Side-chain choices in a minibinder against an Elizabethkingia GIY-YIG protein

The target is a GIY-YIG domain-containing protein from Elizabethkingia.

Target sequence: MKLVSGIYIFYCSVTKDVFIDASVIVRQKIKHHIRMLKAGAHSNKELQDLYNTYGAATIHFEIVDRSEEQFHAEKLKEIQEELKAKKL

Starting binder: MKESTRRIIRRVALNILRKVKREYGLKDVSLEESDLEIRVRFRAGDRSFLVILRDGKFTVIDESGSGEPPSEDAQHAIFIVELALMLLAIASRN

Every structure and binding outcome here is a computed prediction, and none comes from an assay.

Trial 1. Is there any binding benefit from I9K, in the binder's first helix? Prediction: no benefit, no harm. Ile9 only grazes target Glu82. In a shifted pose, Lys9 forms a salt bridge with target Asp65 but lies near target Lys75, so attraction and repulsion may cancel. The starting binder remains the working design, the best so far.

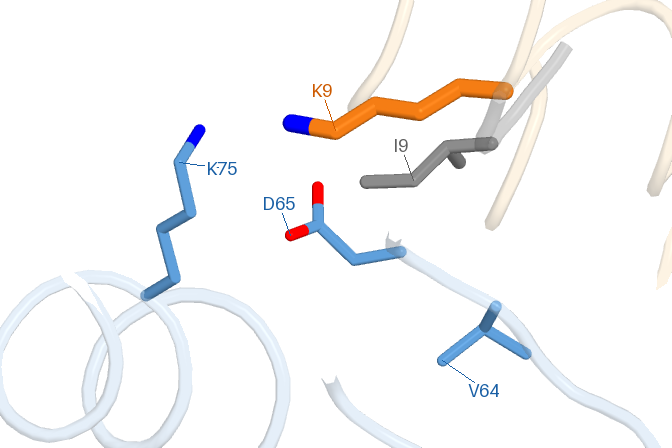
I9K near target Val64, Asp65 and Lys75, with the old side chain gray, the new one orange and target residues blue. In every panel, a dashed line is a polar contact in that particular model; the text goes by what most predictions agree on, which may be fewer bonds.

Trial 2. Weaker or stronger: the binder with I8W? Prediction: neither. Ile8, in the first helix, rests against target Asp65, and the larger tryptophan also reaches target Arg66. The binder moves, gaining some contacts and losing others, which may explain the even result. Ile8 stays.

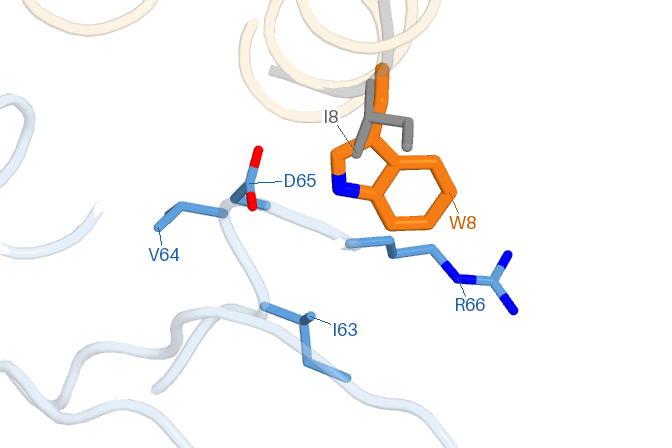
I8W beside target Ile63, Val64, Asp65 and Arg66.

Trial 3. Does the L87R variant outperform the working design at binding? Prediction: no, it underperforms badly. Leu87, in the second helix, packs against target Leu83. With arginine there is no reliable pose, plausibly because a charged group suits this hydrophobic contact poorly. Leu87 is kept.

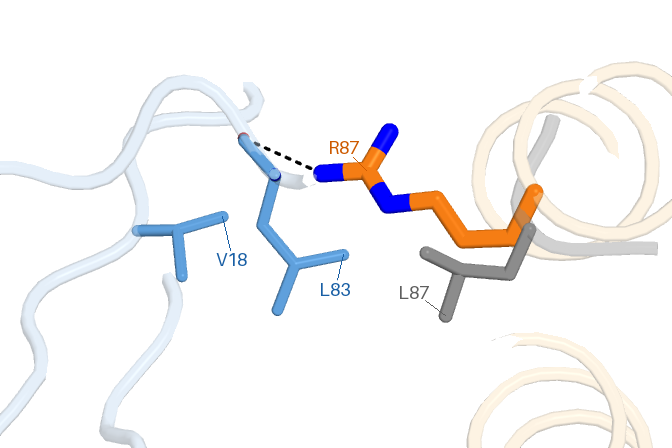
L87R with target Val18 and Leu83.

Trial 4. Could R93V cost the binder some of its grip on the target? Prediction: yes, the grip loosens. Arg93, in the binder's closing loop, forms a salt bridge with target Glu82. Valine cannot pair with that charge, though the variant's pose is too uncertain to establish this as the cause. Arg93 stays.

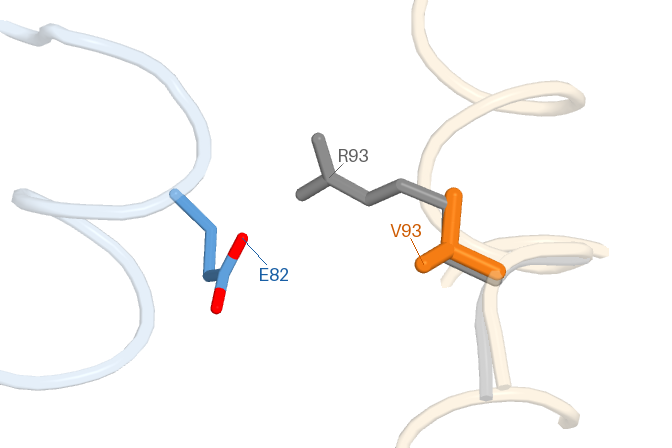
R93V near target Glu82, overlaid on the earlier pose.

Trial 5. Does I16L bring any binding benefit? Prediction: yes, a large one. Both side chains pack from the first helix onto target Tyr11, so that contact alone does not explain the gain. Elsewhere, binder Arg11 gains a salt bridge to target Asp65, and binder Ile9 and Met86 meet target Leu83 and Lys16 respectively, while binder Ile80 and Leu87 lose packing. Leucine favors helices more than isoleucine does and may seat this one better. I16L enters the working design.

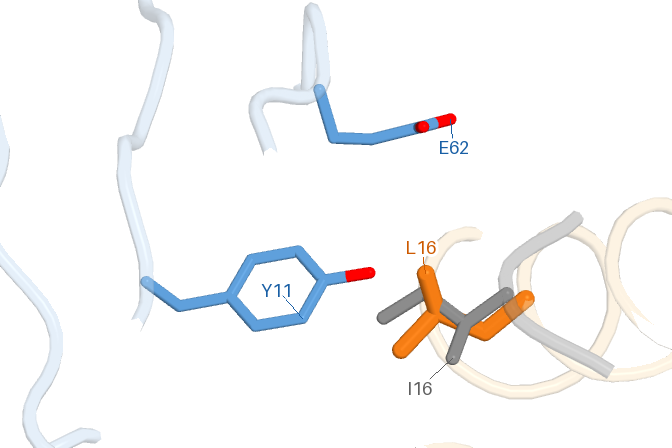
I16L beside target Tyr11 and Glu62.

Trial 6. Is binding weaker or stronger with R11M? Prediction: much weaker. From the first helix, Arg11 pairs with target Asp65 and hydrogen-bonds to the backbone of target Val64. Uncharged methionine holds no lasting contact, and the shifted binder loses its Lys2 and Thr5 interactions with target Glu78. Positive charge may help position this helix. Arg11 is retained.

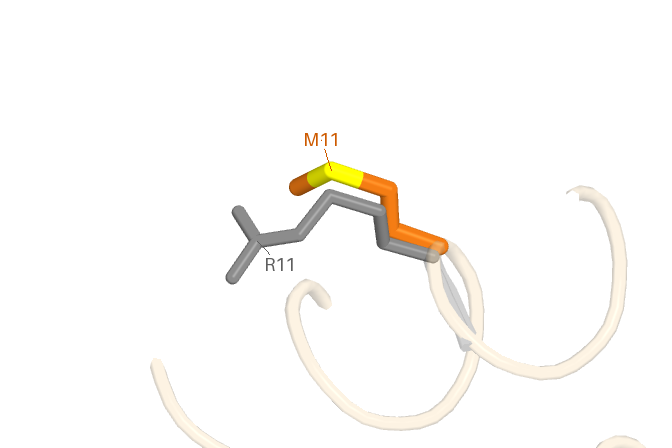
R11M, with no target residue near enough to draw.

Trial 7. Does the I80Y variant bind better than the working design? Prediction: no, it falls far behind. Ile80, in the second helix, only brushes target Tyr11, Ser13 and His60. The tyrosine variant cannot be placed with confidence, so perhaps there is too little room for its ring despite that light contact. Ile80 stays.

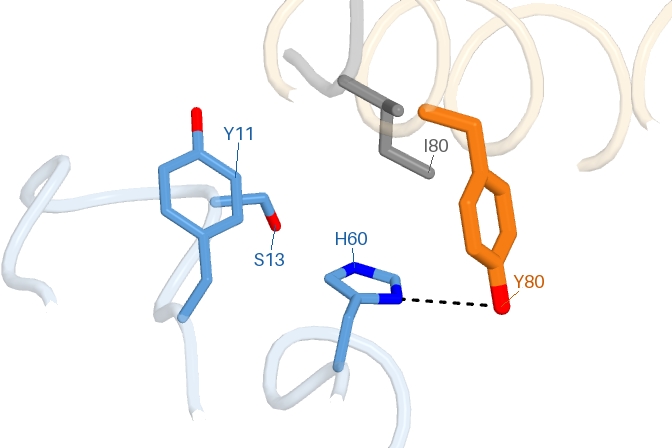
I80Y among target Tyr11, Ser13 and His60.

Trial 8. Could I90M loosen the binder's grip? Prediction: yes, greatly. Ile90, late in the second helix, lies against target Leu83. Methionine meets target Ile79 and Glu82 instead, and in the altered pose binder Met1 and Lys2 lose contacts. A compact, branched side chain may hold this end better than a flexible one. Ile90 remains.

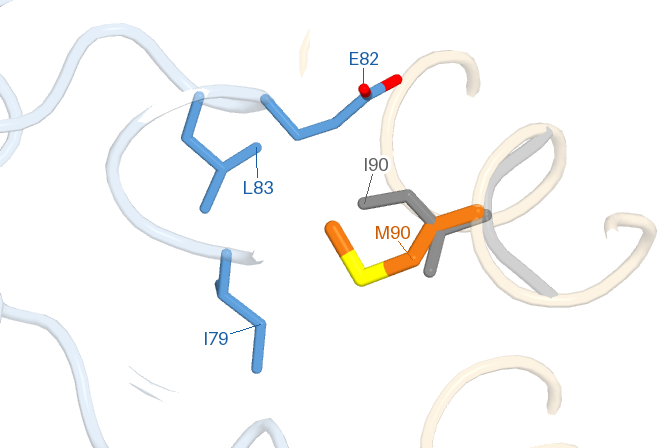
I90M with target Ile79, Glu82 and Leu83.

Trial 9. Any binding benefit from L83E? Prediction: none, it is a serious liability. Binder Leu83, in the second helix, packs against target Tyr11 and Lys16. Glutamate could in principle pair with that lysine, but no dependable pose emerges. Losing hydrophobic packing and partly burying a charge probably cost too much. The mutation is dropped.

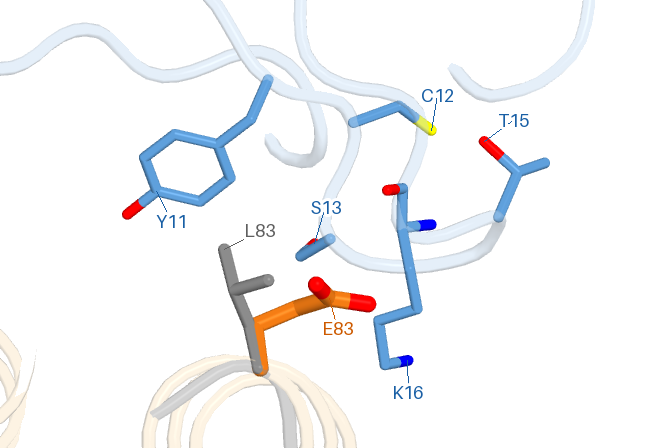
L83E overlaid on the earlier pose, with target Tyr11, Cys12, Ser13, Thr15 and Lys16.

Trial 10. Weaker or stronger: the binder carrying M1K? Prediction: far weaker. Met1, in the binder's opening loop, leans on target Glu82. Despite its complementary charge, lysine finds no stable partner, and the pose changes, breaking the salt bridges from binder Lys2 to target Glu74 and Glu78. Methionine's packing may steady this end of the chain, and Met1 stays.

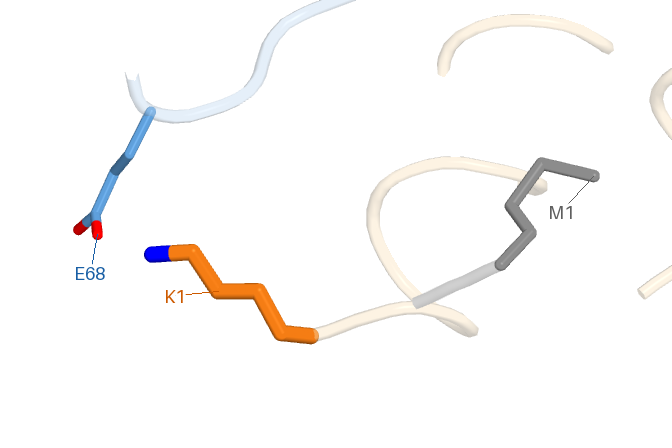
M1K with target Glu68.

Trial 11. Does the E82R variant outperform the working design? Prediction: no, it binds far less well. Binder Glu82, in the second helix, lies along target Lys16 and forms a salt bridge with it. Arginine reverses the charge, and the resulting repulsion is a likely reason that no convincing pose is found. The glutamate is kept.

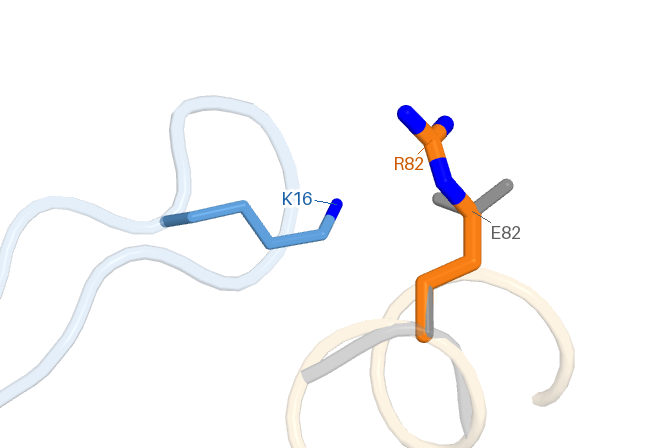
E82R near target Lys16, overlaid on the earlier pose.

Trial 12. Could F79N cost the binder some grip? Prediction: no, the grip tightens. Phe79, in the second helix, covers Ser13 and Val14 in a target loop, whereas asparagine touches only Ser13. A smaller, polar residue may suit this loop, but the contacts do not account for the gain. F79N joins I16L in the working design.

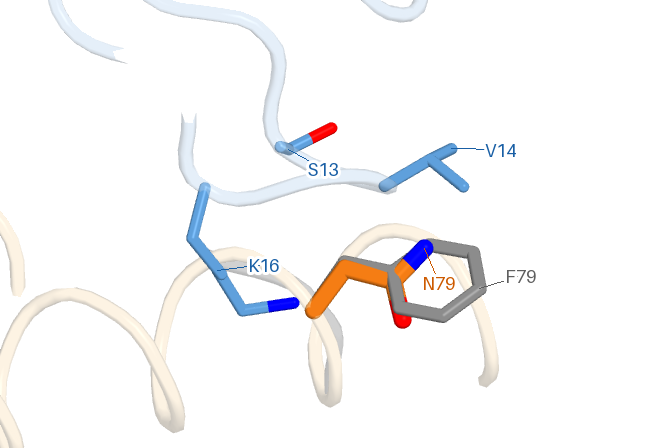
F79N beside target Ser13, Val14 and Lys16.

Trial 13. Does binding benefit from R11K? Prediction: no benefit, no harm. Lysine gives up arginine's links to target Val64 and Asp65, while binder Asn15 gains a hydrogen bond to target Glu62. Methionine lost the same links and fared far worse, so the retained charge or the new bond may compensate here. The working design keeps Arg11.

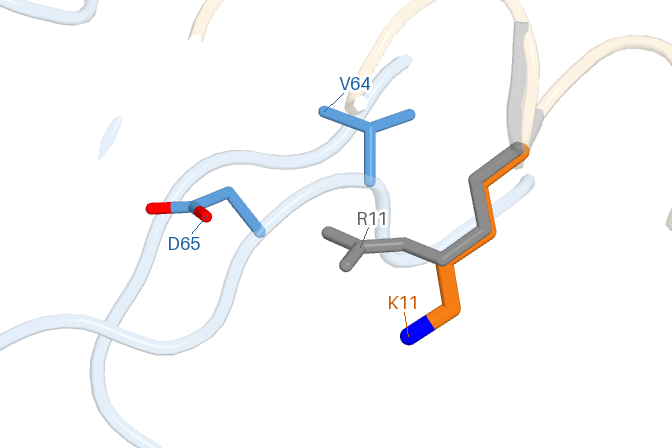
R11K with target Val64 and Asp65.

Trial 14. Weaker or stronger: the present working design with I9K? Prediction: much weaker. Binder Ile9 now packs against target Glu82 and Leu83. Lysine instead pairs with target Asp65 and touches target Ile79, while the pose shifts and binder Met1 and Lys2 lose contacts. The same mutation was neutral in trial 1, perhaps because isoleucine then had little packing to lose. Ile9 stays.

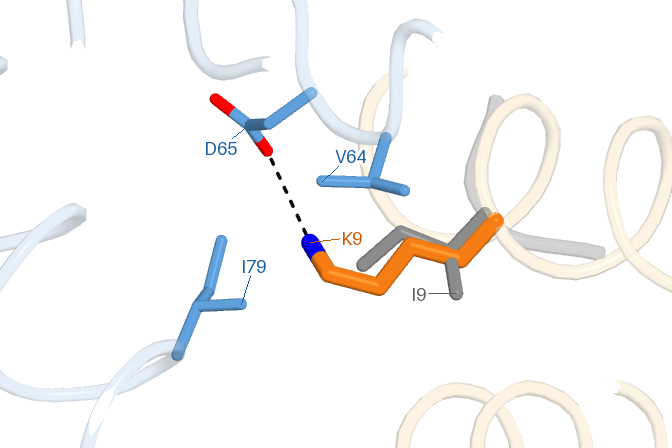
I9K with target Val64, Asp65 and Ile79.

Trial 15. Does the L83F variant outperform the working design at binding? Prediction: yes, it does. Phenylalanine keeps leucine's contacts with target Tyr11 and Lys16 and extends to target Ile9 and Val18. Its broad ring probably covers the nonpolar surface of these strands more fully. Binder Phe58 and Ile80 also settle against target Lys16 and His60 respectively, and binder Leu16 trades target Tyr11 for Glu62. L83F is carried forward.

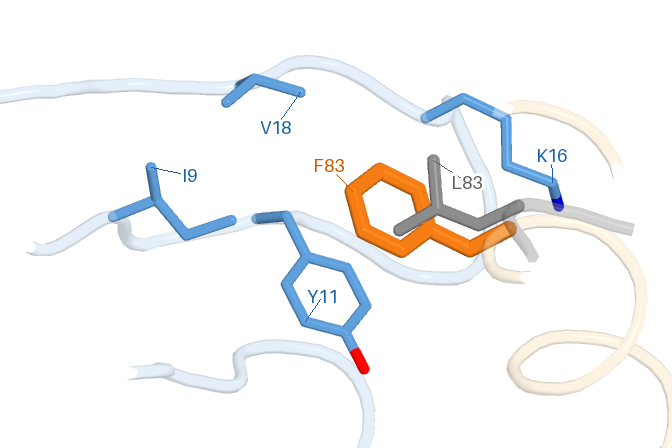
L83F among target Ile9, Tyr11, Lys16 and Val18.

Trial 16. Could R93L weaken the binder's hold? Prediction: no, the grip stays about as before. Leucine loses arginine's salt bridge to target Glu82 and makes no lasting contact of its own. The bridge therefore seems dispensable here, and valine's earlier setback may reflect its shape or the different design it was tried in. Arg93 remains.

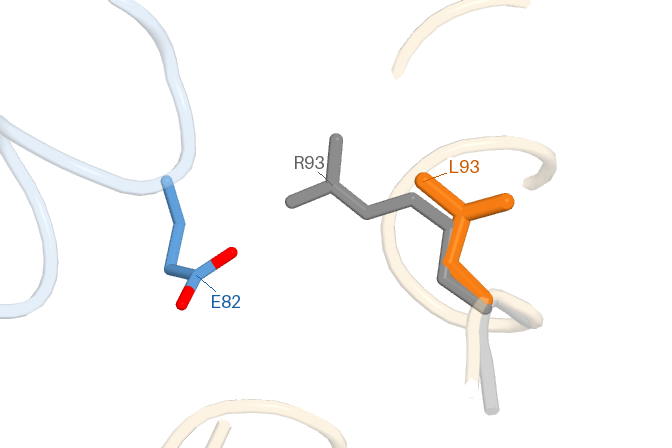
R93L near target Glu82.

The best design overall is I16L/F79N/L83F, which has a confidently modelled interface and is predicted to bind far better than the start.

Final binder: MKESTRRIIRRVALNLLRKVKREYGLKDVSLEESDLEIRVRFRAGDRSFLVILRDGKFTVIDESGSGEPPSEDAQHAINIVEFALMLLAIASRN

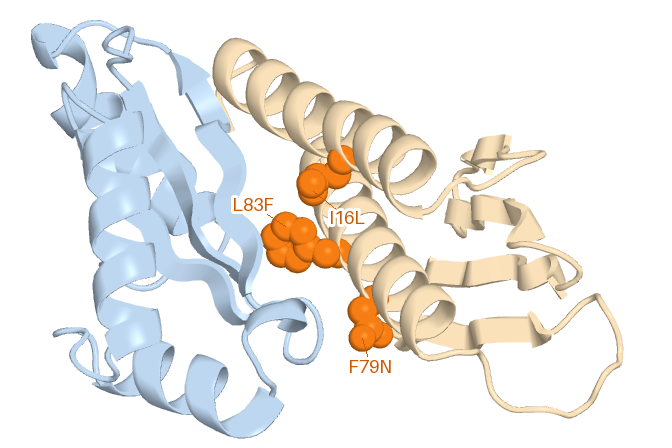
The final complex, with the target pale blue, the binder pale orange and the I16L/F79N/L83F side chains as orange spheres.

The predictions favor a binder that lays two helices across the target's strands and neighboring helix. On the binder's second helix, they favor aromatic Phe83 over target Ile9, Tyr11, Lys16 and Val18, acidic Glu82 opposite target Lys16, small polar Asn79 by target Ser13, and compact isoleucines at 80 and 90. On the first helix, they favor leucine at 16, hydrophobic Ile9 against target Leu83, and a positive side chain at 11 near target Asp65. Binder Met1, Lys2 and Thr5 meet the glutamates of the target helix, while binder Ile8 and Val12 cover target Val64 and binder Lys19 pairs with target Glu62.

Binder positions 8 and 93 tolerate some change, although valine at 93 fares worse. The predictions argue against charge at binder packing positions 1, 9, 83 and 87, a reversed charge at 82, tyrosine at 80, and methionine at 11 or 90.